The target was a PIN domain-containing protein from unclassified Nitrosopumilales, possibly a single domain of the full protein. Its binding site was a largely helical surface, with hydrophobic side chains bordered by polar and charged ones.

Target sequence: MKDKIKRLYDTSALLNLLLNKGSKSISVLSGQAILDLTTYEIGNSIWKLSYLQKKITKTEACTLLDACLKIMSDMKILNIKDAEEYVKELSVDVGQSFYDSAYLTLAKKHNLELVTDDKKLQKTASSCKIKVSTSGK

The starting design, a helical minibinder of 74 residues: QRPASPKARLKVAAVAIELIQLLIPRREEDEDGESDEDEEEYERYTRLVRQADRLLNNDPTEEEVQAFLRAANQ

Predicted structure:
């Protein structure tokens, strides 16, 4: 039986949903999509919080990463394999980073709603006729 | 005892994220003479984070996870 994936979350939306809804976010996120890129972005965000901003301890950073990875393991992880040419074509047209172009391309390819709290990415998604919403909904 | 369900373990993860976020503003507070209640909350959150870390890195029972979730909800 194929799971029905409806939404693709970027890092901003994933983090905000987890922080604002806690354990209630699990049912919203379960079985929905992120990118393999999302894992690196989460890791980098936690590194900034610990190393650069010193807002959490090293031990807390490790626990936070373990927790995020656990939740992401219950999600569908997409990648740009076999879509690289489409990501390249989009990235030269829309003035977004290659990373953001990957989210747009995969949302379009798989007919997914892109969930992002990044206002620039929201605007670009709308101009590309990609369904888009925020984590607040 | 029964192993914790996958969903229960995901809830531990979500609660751990919430707890760590709650520690951030408490560390930014730099005022002496805050209530004993605030210091107790900081210590409670710190202990709960350690509990969550152990649950995430081991094979907890359902009972252990539910006890943690109840304690964290207080």
């Amino acid at each position: 039986m194929k799971d029905k994936i409806k939404r693709l979350y970027d890092t901003s939306a994933l983090l905000n949903l987890l922080l604002n809804k806690g354990s209630k976010s699990i049912s919203v996120l379960s079985g929905q999509a992120i990118l393999d890129l999302t894992t690196y972005e989460i890791g980098n965000s936690i590194w900034k919080l610990s190393y650069l901003q010193k807002k959490i301890t090293k031990t807390e950073a490790c626990t936070l990463l373990d927790a995020c990875l656990k939740i992401m393991s219950d999600m569908k992880i997409l990648n740009i394999k076999d879509a690289e040419e489409y990501v390249k074509e989009l990235s030269v047209d829309v003035g977004q980073s290659f990373y953001d172009s990957a989210y747009l391309t995969l949302a379009k390819k798989h007919n997914l709603e892109l969930v992002t709290d990044d206002k620039k990415l929201q605007k670009t998604a709308s101009s590309c006729k990609i369904k888009v919403s925020t984590s607040g909904k | 005892q029964r192993p914790a369900s996958p969903k229960a373990r995901l809830k531990v993860a979500a609660v751990a994220i919430e707890l760590i976020q709650l520690l951030i503003p408490r560390r930014e507070e730099d005022e002496d003479g805050e209530s004993d209640e605030d210091e107790e909350e900081y210590e409670r959150y710190t202990r709960l984070v350690r509990q969550a870390d152990r649950l995430l890195n081991n094979d907890p029972t359902e009972e252990e996870v539910q006890a943690f979730l109840r304690a964290a909800n207080q």

Every structure and outcome described here was computed, and none rests on a binding measurement.

In the starting model, the binder's first helix made most of the contact. Its Leu10 lay against target Ile26, Lys70, Ile71 and Asp74, its Ile17 against Leu18, Leu64, Ala67 and Cys68, and its Ile20 against Glu60, Thr63 and Leu64. Farther along, binder Arg27 and Glu28 formed salt bridges with target Glu60 and Lys55. Each round mutated the best design so far, called the parent.

The first round, I17L+E18D+Q21M, ranked far worse than the start. In the parent, binder Ile17 occupied the hydrophobic patch, Glu18 grazed target Gly22, and Gln21 rested on target Leu19. Leucine has the volume of isoleucine but branches differently, which may have spoiled the fit. The variant could not be placed reliably, however, and no single mutation could be blamed.

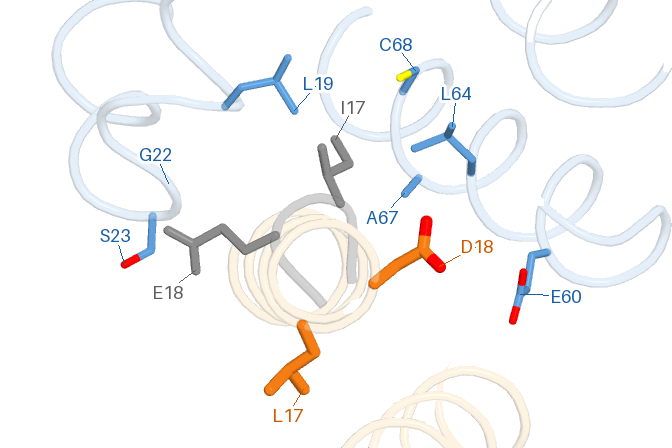
I17L and E18D overlaid on the parent's pose near target Leu19, Gly22, Leu64 and Cys68, with old side chains gray, new ones orange and target residues blue. Throughout, dashed lines are the polar contacts of just the one model drawn; some don't hold up in repeat predictions, and the text doesn't count them.

With K11E+Q21N in round two, predicted affinity increased. Binder Asn21, one methylene shorter than glutamine, stayed against target Leu19 and added a hydrogen bond to its backbone, while binder Ile17 also reached that leucine. Glu11 only brushed target Ser23 and Ile26, where lysine had packed against the serine. The hydrogen bond was a plausible source of the gain, though the mutations were not tested apart. Both were carried forward.

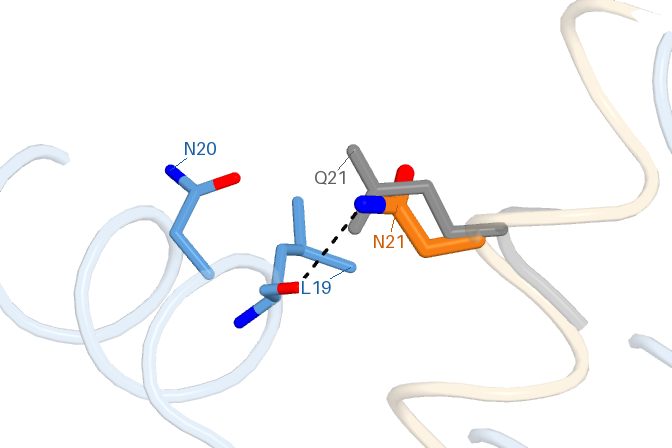
Q21N beside target Leu19 and Asn20.

Round three, E18Q+I20A+E41L, ranked worse than this new parent. Binder Gln18 gained a hydrogen bond to the backbone of target Leu19, but Ala20 scarcely reached the surface where isoleucine had covered target Thr63 and Leu64. Position 41, in the binder's second helix, made no lasting contact in either form. The lost packing probably outweighed the new bond.

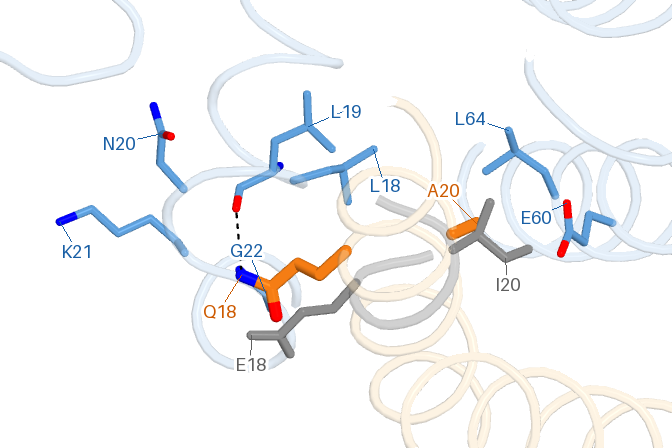
E18Q and I20A with target Leu19, Gly22, Glu60 and Leu64.

In round four, I20V+N21Q+N57H decreased predicted affinity sharply, and no dependable pose emerged. The mutations shortened binder Ile20 and replaced two asparagines, Asn21 and Asn57, which had hydrogen bonded to target Leu19 and Asp66 respectively. Since the starting design had accommodated Gln21, that reversion alone seemed unlikely to explain the loss of the pose.

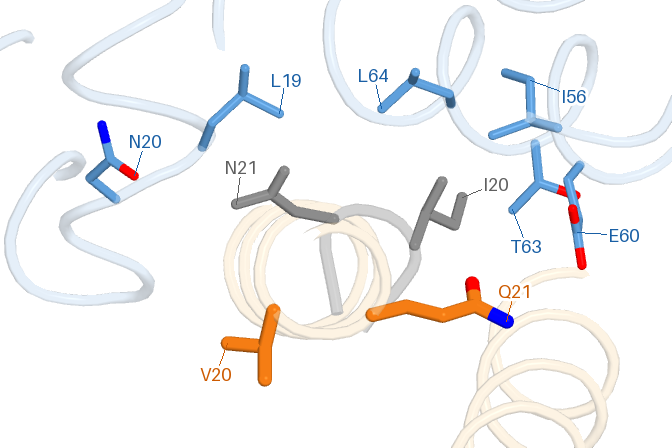
I20V and N21Q superimposed on the parent's pose near target Leu19, Thr63 and Leu64.

L10E+I20V+L56S, in round five, ranked far worse. Binder Glu10 gave up the leucine's contacts with target Ile26, Lys70 and Ile71 and put a negative charge beside Asp74. Val20 touched target Glu60 instead of Thr63 and Leu64, and Ser56 lost hold of target Ala67. Reduced hydrophobic burial and charge repulsion probably both contributed.

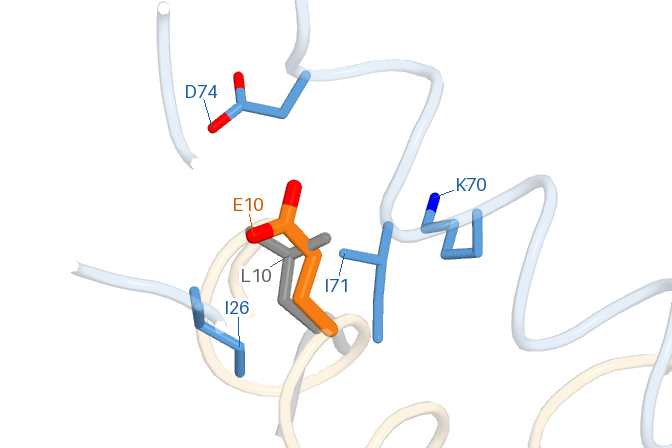
L10E among target Ile26, Lys70, Ile71 and Asp74.

Round six brought R9M+I20Q+V49L and a large decrease in predicted affinity. Removing binder Arg9 might have eased repulsion from target Lys70, but Gln20 put a polar amide at a position that had faced target Leu64. Binder Val49 had only skimmed target Glu60 and Thr63. Without a trustworthy model of the complex, these effects remained conjecture.

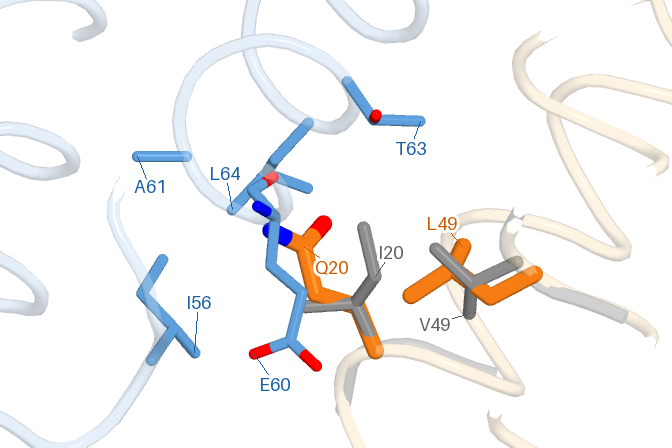
I20Q and V49L laid onto the parent's pose by target Glu60, Thr63 and Leu64.

The seventh round, L10I+A13E+R27Y, ranked far worse and left the binding geometry uncertain. In the parent, the small binder Ala13 fitted against target Ala67, Lys70 and Ile71, a setting likely to be cramped for glutamate. Tyrosine could not reproduce the salt bridge from binder Arg27 to target Glu60, and isoleucine changed the shape of the well-packed position 10.

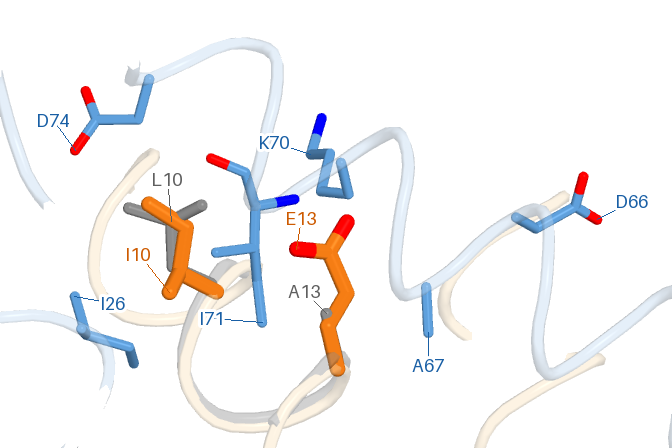
L10I and A13E on the parent's pose, with target Ile26, Ala67, Lys70 and Ile71.

After A14F+R27V+D53Y in round eight, predicted affinity decreased greatly. Binder Phe14 kept the alanine's contacts with target Gly22 and Ile26 and added Leu18, Ser23 and Ile71. Val27, however, lost both the salt bridge to target Glu60 and a hydrogen bond to the Lys55 backbone, and Tyr53 touched target Thr63 without the aspartate's hydrogen bond. Either the polar losses dominated or the ring fitted less comfortably than its wider contact suggested.

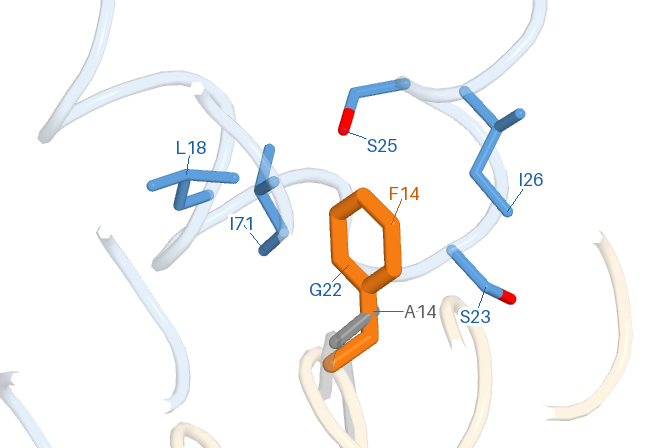
A14F with target Leu18, Gly22, Ser23, Ile26 and Ile71.

Round nine tested E11S+I20P+L56Y, which ranked far worse and gave no reliable complex. Proline lacks the backbone amide hydrogen that a helix uses, so at position 20 it may have distorted the binder's main contact helix. Tyr56 also brought a larger side chain to the spot where leucine had met target Ala67.

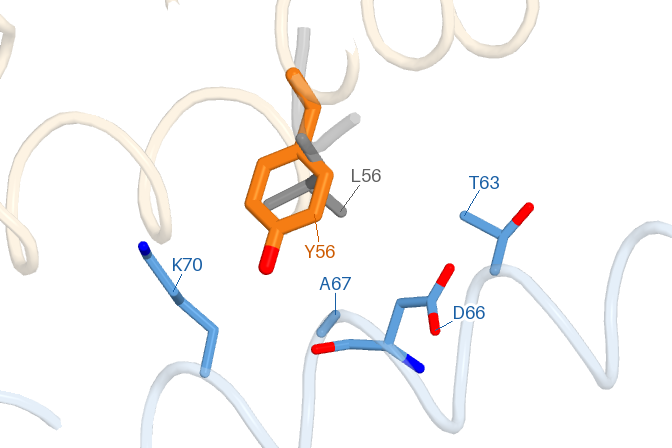
L56Y overlaid on the parent's pose near target Thr63, Asp66, Ala67 and Lys70.

In round ten, E18Q+D38E+E40R ranked better and became the parent. Binder Gln18 retained contact with target Gly22, packed against Leu19 and hydrogen bonded to the Leu19 backbone. An amide can donate a hydrogen bond to a backbone carbonyl, which a charged carboxylate cannot. Other packing shifted, with binder Ile20 gaining target Glu60 and binder Ile17 losing target Leu18 and Leu19. Binder positions 38 and 40 had no persistent contact, making E18Q the likeliest contributor and strengthening the suspicion that I20A had caused the loss in round three.

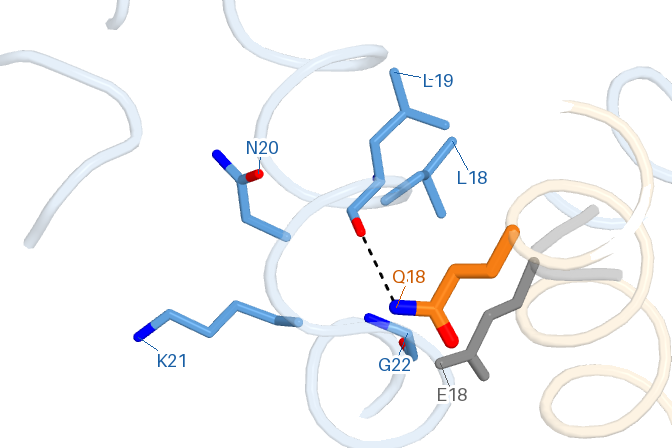
E18Q alongside the target segment from Leu18 to Gly22.

Round eleven introduced A14G+I17A+I20M, and predicted affinity decreased steeply. Binder Ala17 touched target Leu18 but no longer reached Leu64, Ala67 or Cys68, and Gly14 made only glancing contacts. Met20 kept the same partners as isoleucine. The likely costs were an underfilled hydrophobic patch and a helix loosened by glycine.

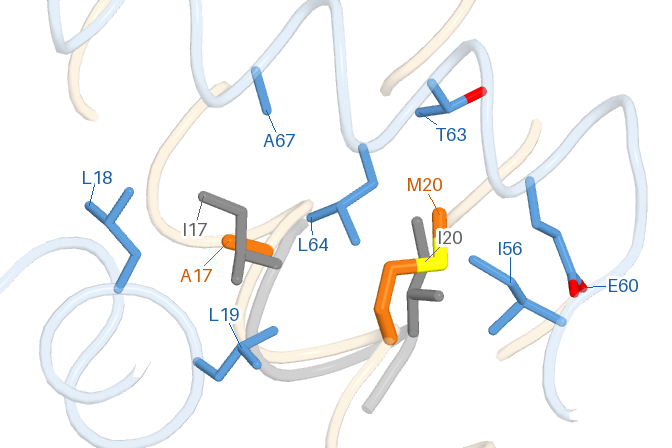
I17A and I20M with target Leu18, Glu60, Thr63, Leu64 and Ala67.

The twelfth round, L10D+E11T+V15T, ranked far worse. Binder Asp10 still touched target Ile26 and formed a salt bridge with Lys70, but it lost Ile71 and sat near the like charge of Asp74. Thr11 stayed on target Ser23, while Thr15 lost a contact that had been marginal. Together with round five, this suggested that binder position 10 was ill suited to an acid, even one with a salt bridge partner.

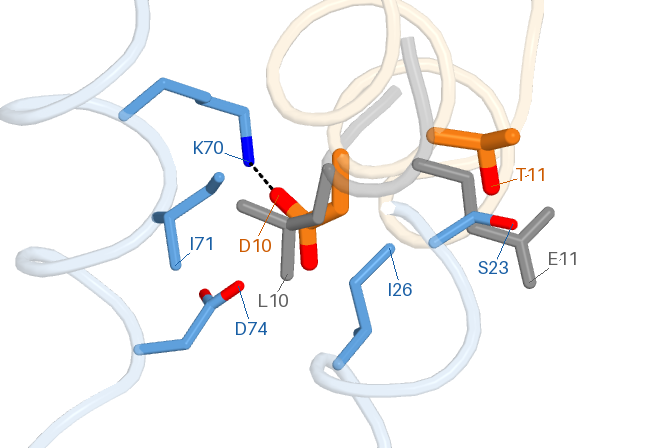
L10D and E11T near target Ser23, Ile26, Lys70, Ile71 and Asp74.

With V15A+I17F+V49F in round thirteen, predicted affinity increased, and all three mutations were kept. Binder Phe17 preserved the contacts with target Leu64, Ala67 and Cys68 and extended to Leu15, Leu18, Leu19 and Ile46, apparently filling hydrophobic space that isoleucine had left open. From the second helix, Phe49 lay across target Glu60, Thr63 and Leu64, where valine had made no steady contact. Ala15 remained peripheral. The hydrogen bond from binder Gln18 moved to the backbone of target Asn20, while binder Asn21 bonded to that of Leu19. The two rings probably drove the gain, although their shares could not be separated.

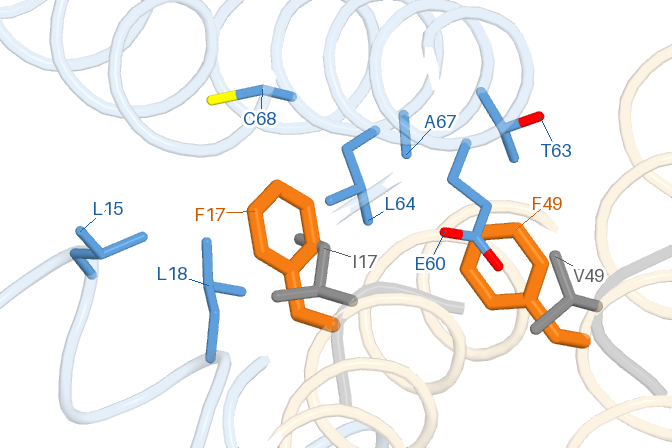
I17F and V49F with target Leu15, Leu18, Glu60, Thr63, Leu64 and Cys68.

Round fourteen, Q18M+N21E+R27L, ranked far worse than that parent, with no convincing placement on the target. The replaced binder side chains had hydrogen bonded to the target backbone at Asn20, Leu19 and Lys55 respectively, and the arginine had also paired with Glu60. None of the new side chains would ordinarily donate a hydrogen bond, which suggested that the two rings could not compensate for disrupting these polar contacts.

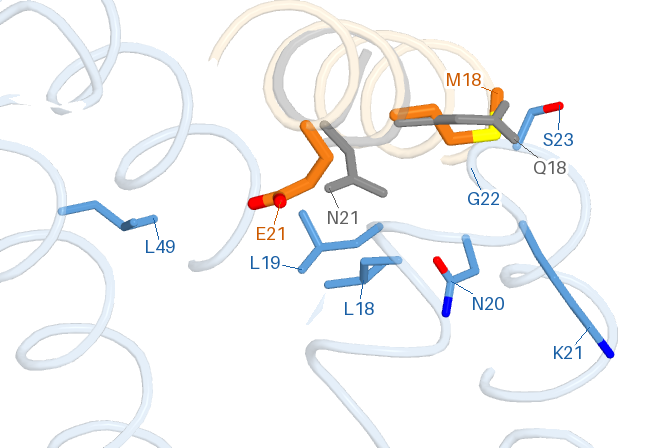
Q18M and N21E superimposed on the parent's pose near target Leu19, Asn20 and Gly22.

For E11S+F49Y+L69M in round fifteen, the decrease in predicted affinity was large. In the parent, binder Glu11 had rested on target Ser23 and Ile26, and Leu69, in the third helix, had hardly met that serine. The hydroxyl of Tyr49 may have been awkward to accommodate near target Glu60 and Leu64, but the pose was unresolved and the contacts did not explain so large a loss.

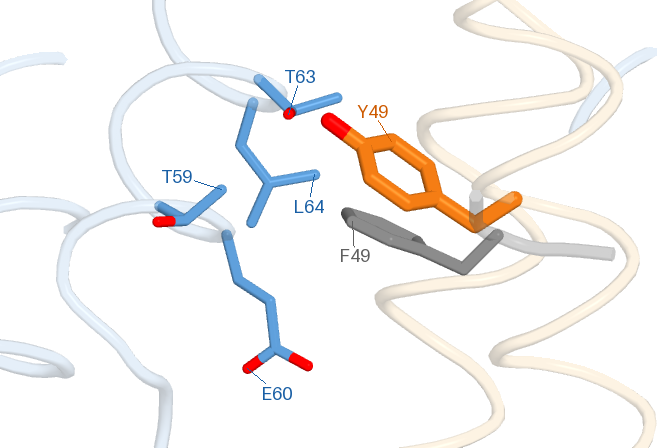
F49Y laid onto the parent's pose beside target Thr59, Glu60, Thr63 and Leu64.

T46L+D53A ranked far worse in round sixteen and yielded no credible binding mode. Binder Thr46 had made no stable contact, whereas Asp53 had both packed against and hydrogen bonded to target Thr63. Loss of that bond, also seen in round eight, was the simplest explanation, though an effect of Leu46 could not be excluded.

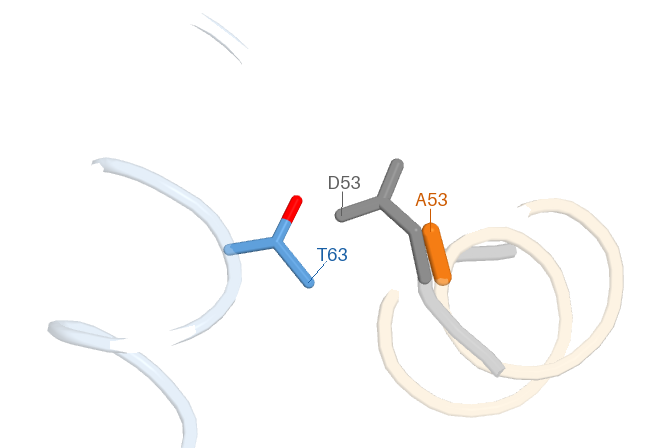
D53A on the parent's pose next to target Thr63.

In round seventeen, A14V+F17V+Q18Y decreased predicted affinity sharply, and the variant could not be positioned with confidence. Valine at binder position 17 was presumably too short to span the patch that phenylalanine had covered. Tyr18 removed the amide that had bonded to target Asn20, and Val14 added branched bulk where alanine had met target Gly22 and Ile26.

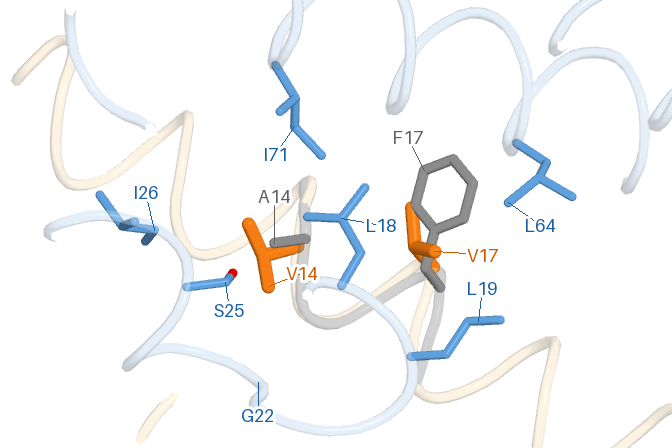
F17V and A14V with target Leu18, Leu19, Gly22, Ile26 and Leu64.

The best design overall came from round thirteen and carried K11E+V15A+I17F+E18Q+Q21N+D38E+E40R+V49F. It ranked far better than the start, and its interface was predicted with confidence.

Final sequence: QRPASPKARLEVAAAAFQLINLLIPRREEDEDGESDEEEREYERYTRLFRQADRLLNNDPTEEEVQAFLRAANQ

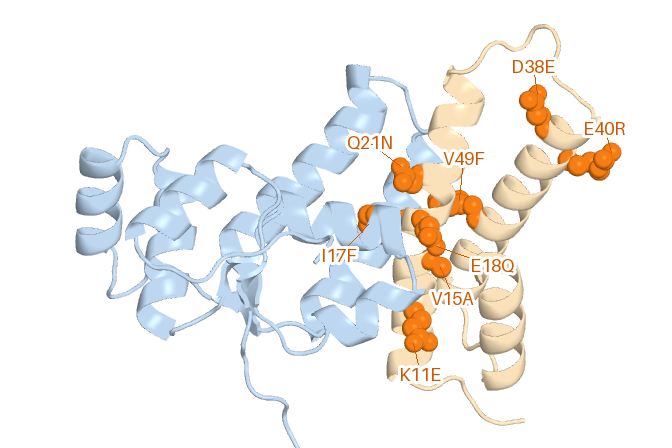
The final complex, with the target pale blue, the binder pale orange and side chains that differ from the start as orange spheres.

Against this target, the predictions favored a hydrophobic face on the binder's first helix: leucine at 10 against target Ile26 and Ile71, phenylalanine at 17 in the leucine-rich patch, and isoleucine at 20 against target Leu64, with small alanines at 13 and 14. Phenylalanine at 49 and leucine at 56 extended that face from the second helix. Around it, they favored binder Gln18 and Asn21 as amide partners for the target backbone, Arg27 for target Glu60 and Lys55, and Asp53 for target Thr63.

The predictions disfavored designs with an acid at binder position 10 or 13, glycine or added bulk at 14, a smaller side chain at 17, any tested replacement of Ile20, or the loss of those polar partners. Even conservative exchanges such as L10I, I17L and F49Y appeared only in designs that ranked far worse. Because mutations always came in groups, each of these preferences remained an inference about its position.